# Designing a minibinder against an isochorismatase family protein

The target is an isochorismatase family protein from an Alphaproteobacteria bacterium, possibly one domain of a longer chain.

Target sequence: MPSLQHHALLINDSQRWRVDPTFDDPAYMSWTTEGGMMKPNGTEQTRAVAERIRDMADKYRDLGVPVFIICYAFDDEDHTNANGGLYMVEYKPERGDIMVRKEEMSPFLHSDVGGKNIDTVLRQRGIKTLSVAGFHASLCITDLTLDALDKKYEVRLLEDCIGENDPHPEFAVPRALEHLEKNGALRVTSIEDLVHLHNLREQESVPVFDY

The site spans helices, strands and loops, and mixes aromatic, aliphatic and charged side chains. The binder is a helical minibinder of 77 residues.

Starting sequence: MDELEQVLERLERAPPSSSPDEDLEIKREFYRAARRVGRRANRAHRARHGGRPLSRAARFRVVEDRFFRFMRLFHGR

Backbone model:
């Protein structure tokens, strides 16, 4: 029987350097610019998506769904930790959020959650279904999703909460999600996902009758 | 030949009209290889400097020439 307790929200790379188009530290420039010119990794689109993620994540927390905040490894310069992305610093993770540090595009390949890989922590919590948000659709989100599917998680891609710093995100994001859908991921809006989770919660509030 | 050079050589050999799904896979493969190369460089640096990591800028410089070669080849397809 599907249960709200089997669900987690994964927010990948919602860090200042991914979502703030004014963050111009050369160490965090994008590799996607034609002609070899480096540009800030953040765009107006990724900023707007990050704000939507922030607002949406509160609704998941209200449902008691664990929220995993996935970030690249912290540097000694503390850019990732102290100013880890406008989203994390200014909209700080809530108490109870699970912080995930990674050094690979996929946290399933490498991550640290109190000395454990994210997969171990998810399994210890009985998580079977992952709602996925974050950046970038064609890179880390793709590798994360393919690894999760390979490990037999159900993946629900939150299409309105996934971004890409491509000049044309209106084409780049749906294209990446279509590829993942062909590989077995489900595509939903955050509203559709929340309605689904609310329905699961109501089922759990109704007494189960033995027959 | 390291994994970045392998990706570059494969991209140079690929037909200019490869499918969009193949292009996305090549892009991800390059990024994964770049991360591995940067991570190896960082481990070597930490071993020599009392655990201090390379800055992100220094890690990028490790792969910079191959990154710009990749960008020219990938966007020329």
């Amino acid at each position: 029987m599907p249960s709200l307790q089997h669900h987690a929200l994964l927010i990948n790379d919602s860090q200042r350097w991914r979502v703030d188009p004014t963050f111009d530290d050369p160490a965090y420039m994008s590799w996607t610019t034609e002609g070899g010119m480096m540009k800030p990794n953040g765009t107006e689109q990724t900023r707007a998506v990050a704000e939507r993620i922030r607002d949406m994540a509160d609704k998941y927390r209200d449902l008691g769904v664990p929220v995993f905040i996935i970030c690249y490894a912290f540097d000694d310069e503390d850019h990732t930790n102290a100013n880890g992305g406008l989203y994390m610093v200014e909209y700080k993770p809530e108490r109870g959020d699970i912080m995930v540090r990674k050094e690979e595009m996929s946290p399933f390949l490498h991550s640290d959650v109190g000395g454990k890989n994210i997969d171990t922590v998810l399994r210890q919590r009985g998580i079977k279904t992952l709602s996925v948000a974050g950046f970038h659709a064609s890179l880390c989100i793709t590798d994360l999703t393919l690894d999760a599917l390979d490990k037999k998680y159900e993946v629900r891609l939150l299409e309105d909460c996934i971004g890409e710093n491509d000049p044309h995100p209106e084409f780049a994001v749906p294209r990446a999600l279509e590829h993942l859908e062909k590989n077995g991921a489900l595509r939903v809006t955050s509203i559709e996902d929340l309605v689904h989770l609310h329905n699961l919660r109501e089922q759990e509030s109704v007494p189960v009758f033995d027959y | 030949m390291d994994e970045l050079e392998q990706v570059l050589e494969r991209l140079e050999r690929a037909p200019p009209s490869s499918s969009p799904d193949e292009d996305l896979e090549i892009k991800r493969e390059f990024y994964r290889a770049a991360r591995r190369v940067g991570r190896r460089a960082n481990r070597a640096h930490r071993a020599r400097h009392g655990g201090r990591p390379l800055s992100r800028a220094a890690r990028f410089r490790v792969v910079e020439d191959r990154f710009f070669r990749f960008m020219r080849l990938f966007h020329g397809r």

All structures and binding outcomes here are computed predictions, and none comes from an experiment. Each round mutates the best design so far, called the reference, and is judged against it. Mutations always belong to the binder. The starting design is the first reference, and it cannot be placed on the target with confidence.

## Round 1: L24F and V37A

L24F with V37A appears inconsequential for predicted binding. Both lie in helix 2, where one enlarges a hydrophobic side chain and the other trims one. Neither design docks reliably, so there are no contacts to compare, and the reference stays.

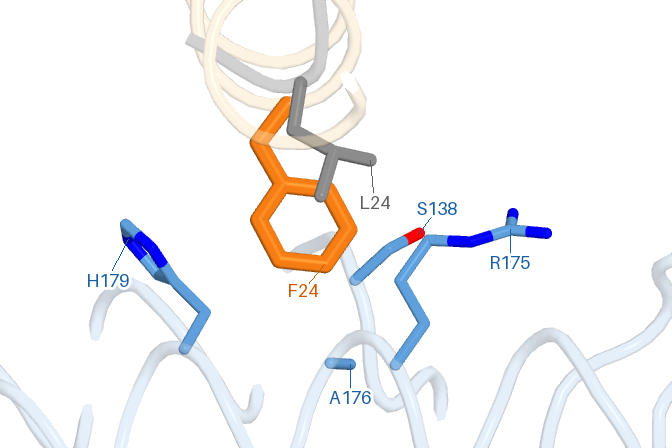
L24F near target S138, R175 and H179, with the old side chain gray, the new one orange and target residues blue. Throughout, dashed lines are the polar contacts of just the one model drawn; some don't hold up in repeat predictions, and the text doesn't count them.

## Round 2: R32M and R56Q

Predicted binding under R32M and R56Q is impaired. The pair removes a positive charge from helix 2 and another from helix 3. Either might matter, but with the placement still uncertain, contacts cannot explain the loss. Both arginines stay.

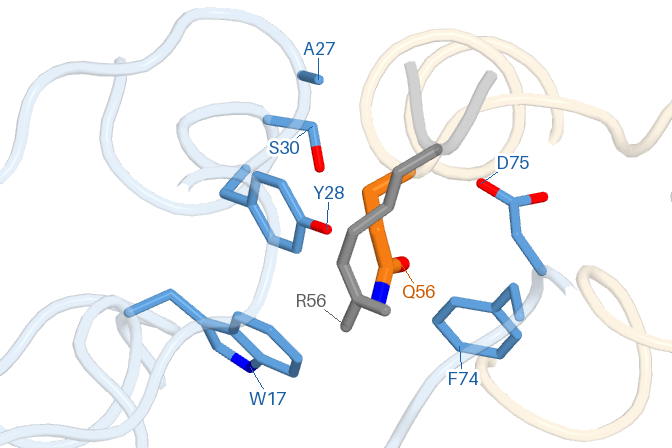
R56Q near target A27, Y28 and F74.

## Round 3: P20A and H75N

Modeled next are P20A and H75N, which appear to leave binding unaffected. Alanine replaces a rigid proline in helix 2, and a small amide replaces a histidine in helix 3. The binder still finds no dependable position, and neither mutation is kept.

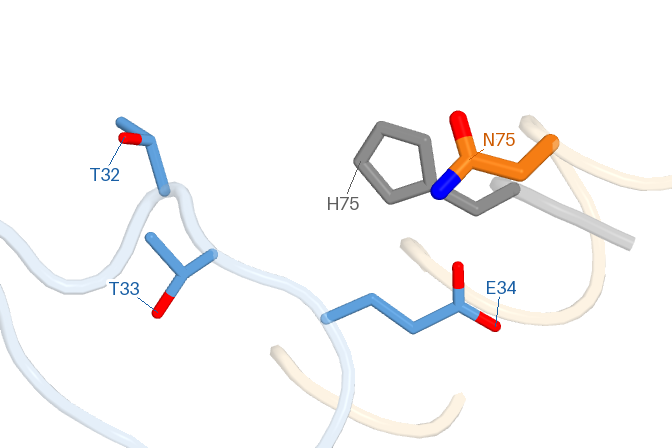
H75N near target T32, T33 and E34.

## Round 4: R28H and R35S

With R28H and R35S, the predicted interface is about as good as the reference's. Two long cationic side chains in helix 2 become shorter and largely neutral. The reference stays, although a tie between two poorly placed designs says little about what these positions could contribute.

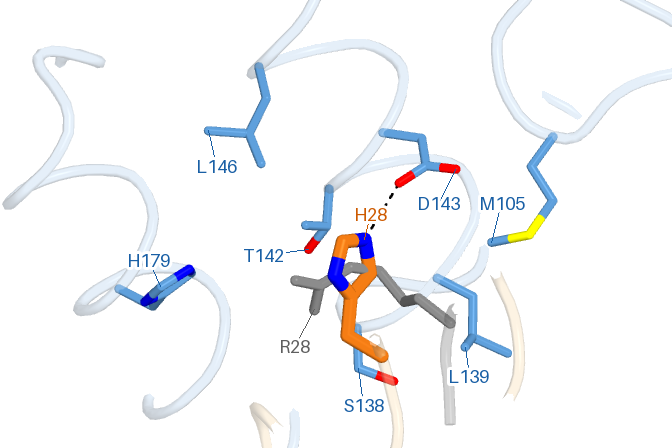
R28H near target S138, L139, T142 and D143.

## Round 5: R56K

For R56K, the prediction is no real difference. Lysine preserves the positive charge at this helix 3 position, and the docking remains unresolved. The mutation is dropped.

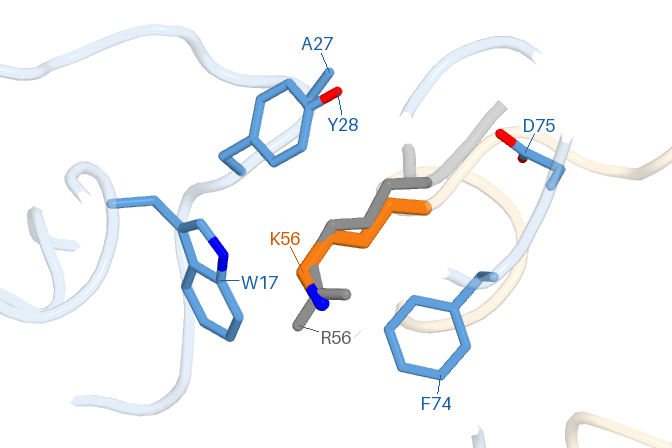
R56K near target A27, Y28 and F74.

## Round 6: F67A

F67A appears to matter little for predicted binding. With the ring removed from helix 3, the binder can be placed, and its A67 rests against target W31. That contact brings no overall advantage, so the starting design remains the reference.

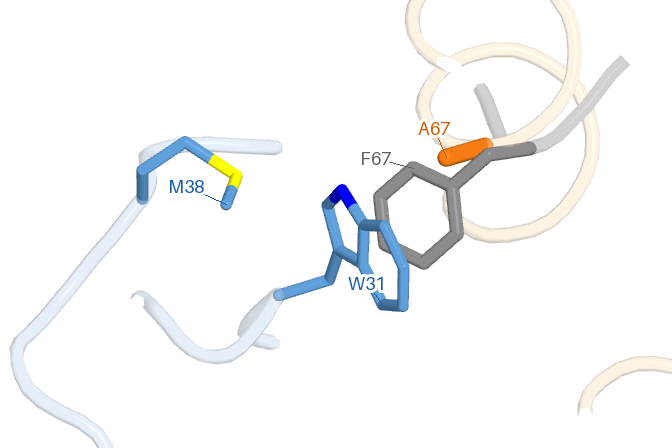
F67A near target W31 and M38.

## Round 7: R36N and F67W

Under R36N and F67W, binding is predicted to weaken. Helix 2 loses a charge while helix 3 gains a larger ring. Since alanine is tolerated at binder position 67, extra bulk is a possible culprit, but there are no trustworthy contacts and R36N could equally be responsible. Neither is kept.

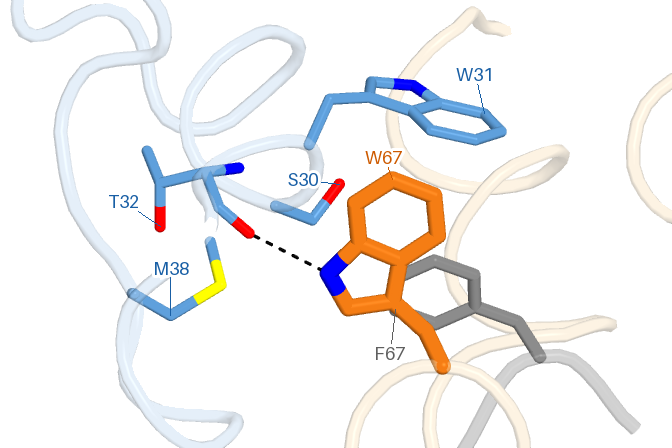
F67W near target S30, W31, T32 and M38.

## Round 8: F68R

The model now carries F68R, which appears to enhance binding. The binder settles into a defined position, although its R68, in helix 3, only grazes target M38. So light a touch does not explain the gain, but this single mutation earns the credit and enters the reference.

We can now read the interface. In helix 2, binder R28 and R32 both form salt bridges with target D143, and binder Y31 lies against target M105 and L139.

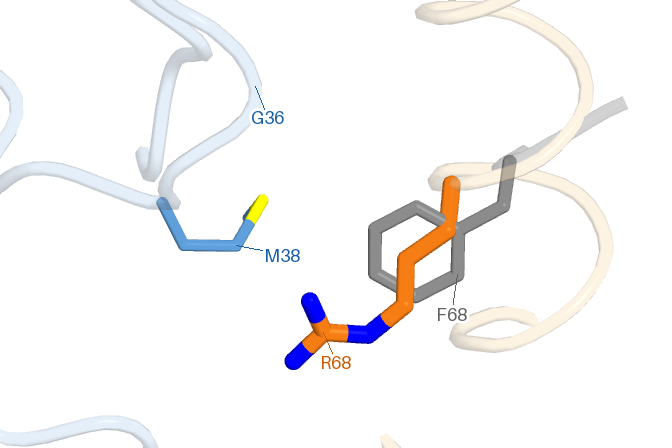
F68R near target G36 and M38.

## Round 9: Y31W and P53L

With Y31W and P53L, the predicted interface is poorer than the reference's. Binder Y31 sits on target M105 and L139 beforehand, and binder P53, in the loop between helices 2 and 3, meets target D75. Afterward the docking becomes uncertain. Tryptophan may be too large, or the loop may need proline's rigidity; the pair cannot tell us which. Both are discarded.

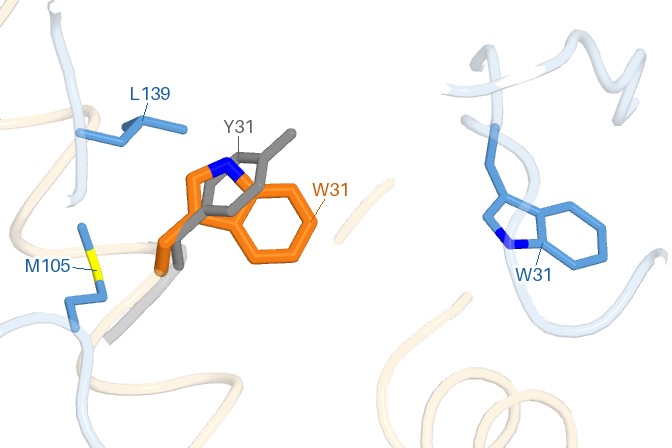
Binder Y31W near target W31, M105 and L139.

## Round 10: Y31K and R32S

For Y31K with R32S, the prediction is far worse binding. Lysine puts a charge where the tyrosine ring covers hydrophobic target M105 and L139. Serine can reproduce neither the arginine's salt bridge to target D143 nor its reach along M105. The binder loses its defined position, plausibly because two neighboring anchors go at once. The reference stays.

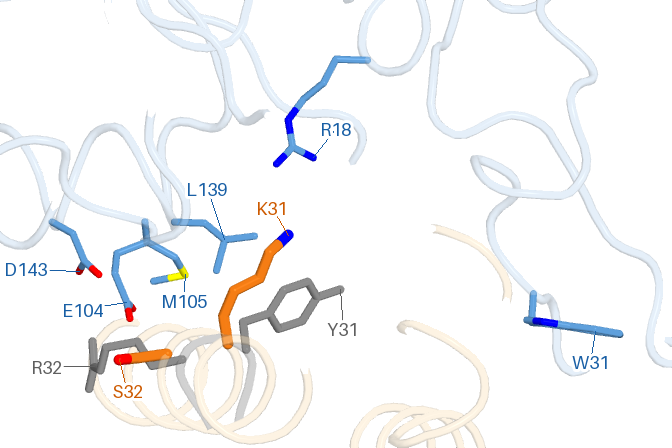
Y31K and R32S near target M105, L139 and D143.

## Round 11: R28S and R56L

R28S with R56L appears severely detrimental to predicted binding. In the reference, binder R28 pairs with target D143 and lies along M105, S138, L139 and T142, while binder R56 rests on target A27, Y28 and F74. The variant has no reliable placement and is dropped. Arginine offers a long packing surface as well as a charge, and losing that reach at either position may contribute.

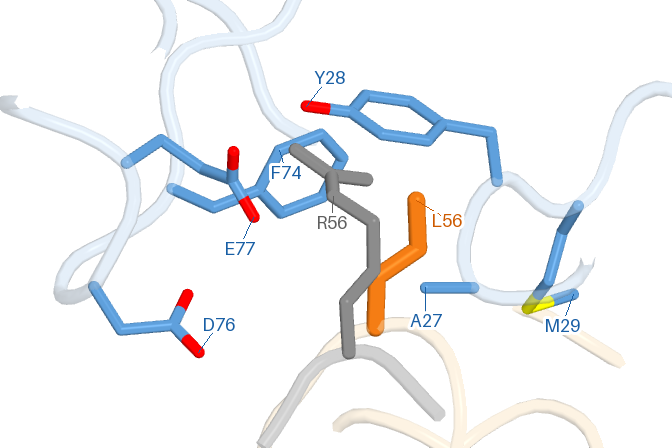
R56L near target A27, Y28 and F74, with the variant laid onto the earlier design's pose.

## Round 12: R35F and V63M

Predicted binding under R35F and V63M is greatly improved. Binder R35 hydrogen-bonds to target Y72 and contacts M105, but it also sits close to another positive charge, target R18. Phenylalanine removes that repulsion and fits against target Y72, E104 and M105. In helix 3, binder V63 only brushes target M29, and M63 has no lasting contact. R35F is therefore the likelier cause, though it is not tested alone.

Elsewhere, binder R28 trades its salt bridge for a hydrogen bond to the backbone of target S138, and binder Y31 loses contact with target M105. Binder R39 and N42 gain contacts with target H110 and F74, respectively. Both mutations join the reference.

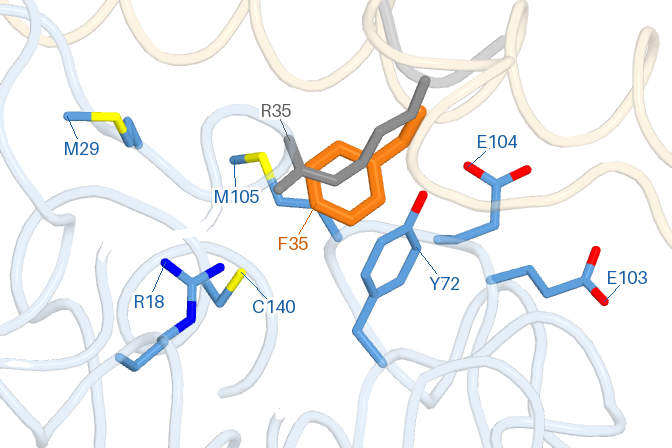
R35F near target R18, Y72, E104 and M105.

## Round 13: R46L and F60W

Modeled together, R46L and F60W appear to impair binding. Binder R46, in helix 2, lightly touches target F74 and D75, whereas leucine makes no steady contact. In helix 3, the ring at binder position 60 moves from target P26 and A27 to W31 and M38.

The whole binder shifts. Its D21 and K27 gain hydrogen bonds to target H179 and S138, but its R28 loses the bond to the target S138 backbone, and its R39 loses a salt bridge with target E104. The new contacts seem not to repay those losses, and the reference stays.

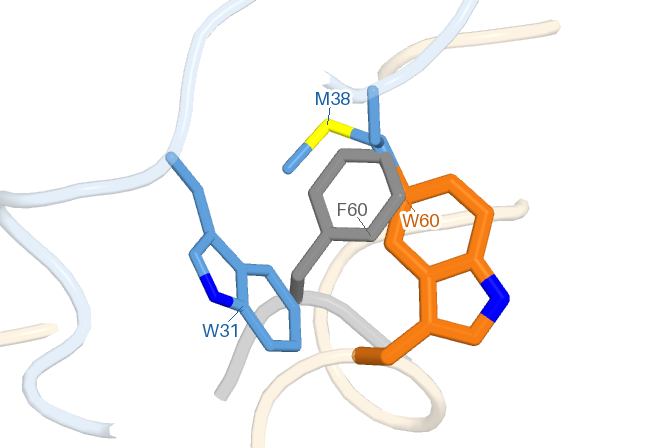
F60W near target W31 and M38, with the old binder laid onto the new pose.

## Round 14: R28H and F35Y

With R28H and F35Y, the predicted interface falls below the reference's. Histidine hydrogen-bonds to target D143 and still touches L139, but gives up arginine's contacts with M105, S138 and T142, including the backbone bond. Tyrosine keeps its packing on target Y72, E104 and M105 and adds a hydrogen bond to R18.

The shorter reach of histidine is a plausible cause, perhaps hidden in round 4 by the lack of stable docking, but the tyrosine cannot be cleared. Neither is kept.

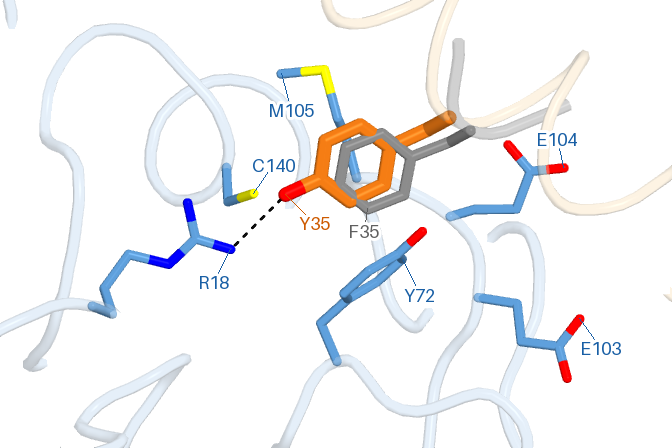
F35Y near target R18, Y72, E104 and M105.

## Round 15: R43A and F60W

For R43A with F60W, the prediction is better binding. Binder position 43, in helix 2, has no steady target contact before or after. Binder W60 again leaves target P26 and A27 for W31 and M38, hydrophobic partners that suit a broad indole ring. Binder R28 loses its contact with target M105.

Compare round 13: the same tryptophan contacts accompany the opposite outcome. This suggests that R46L is costly, that R43A helps indirectly, or both. R43A and F60W enter the reference together.

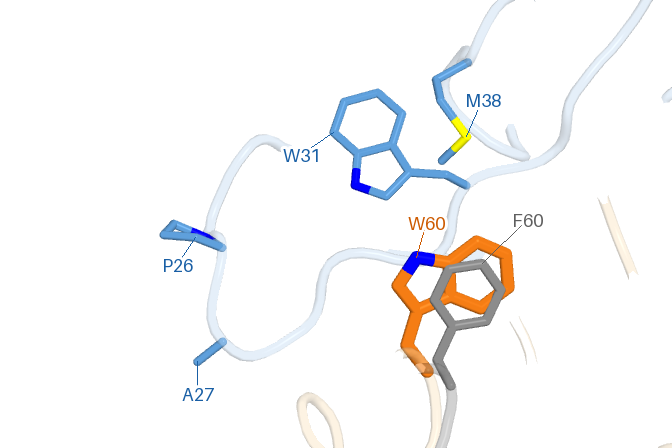
F60W near target P26, A27, W31 and M38.

## Round 16: R32Q and L54H

R32Q with L54H appears strongly detrimental to predicted binding. Glutamine still touches target M105, but offers D143 only a hydrogen bond in place of a salt bridge. In the binder's loop, L54 rests on target F74, whereas histidine merely skims D75.

The binder shifts, gaining salt bridges from its K27 and R28 to target E164 and D143. It loses the hydrogen bonds from its R28 and N42 to target S138 and E103, and the contact between its F35 and target C140. Either mutation could drive this, and both are dropped.

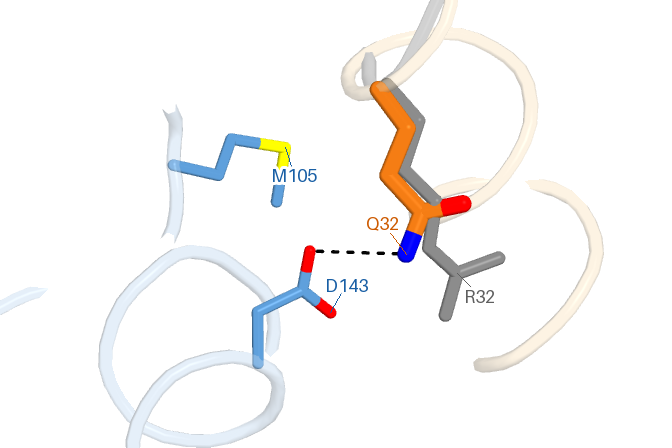
R32Q near target M105 and D143.

## The resulting design

The best design is the one from round 15, carrying R35F, R43A, F60W, V63M and F68R. It has a confidently modeled interface and is predicted to bind far better than the start.

Final sequence: MDELEQVLERLERAPPSSSPDEDLEIKREFYRAAFRVGRRANAAHRARHGGRPLSRAARWRVMEDRFRRFMRLFHGR

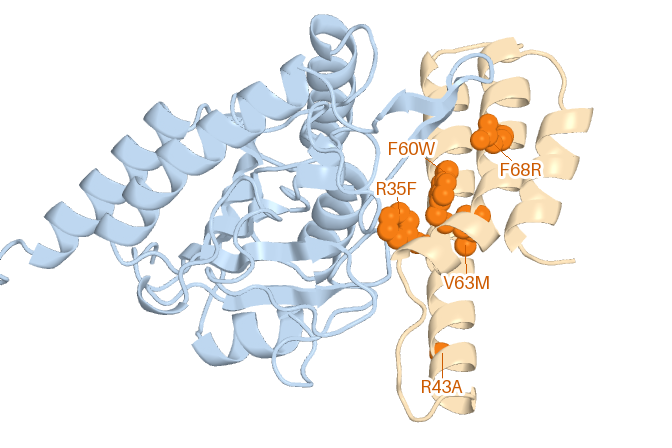
The final complex, with the target pale blue, the binder pale orange and side chains that differ from the start as orange spheres.

## What this target wants from a binder

The predictions favor an interface centered on binder helix 2. They favor aromatic rings at positions 31 and 35: tyrosine over target M105 and L139, and phenylalanine against target Y72, E104, M105 and C140. Around these sit long arginines, with binder R28 reaching the target S138 backbone, R32 pairing with target D143, and R39 pairing with target E104.

Further along, binder N42 and R46 hydrogen-bond to target E103 and the F74 backbone, while binder P53, L54 and R59 gather around target F74. In helix 3, the favored design has R56 on target Y28, a large ring at 60 on target W31 and M38, and arginine rather than phenylalanine at 68.

The predictions argue against a positive charge at binder position 35, near target R18, and against shortening R28, neutralizing R32 or disturbing Y31 and the loop. Most of this evidence comes from paired mutations, so the advice for any one position remains an inference.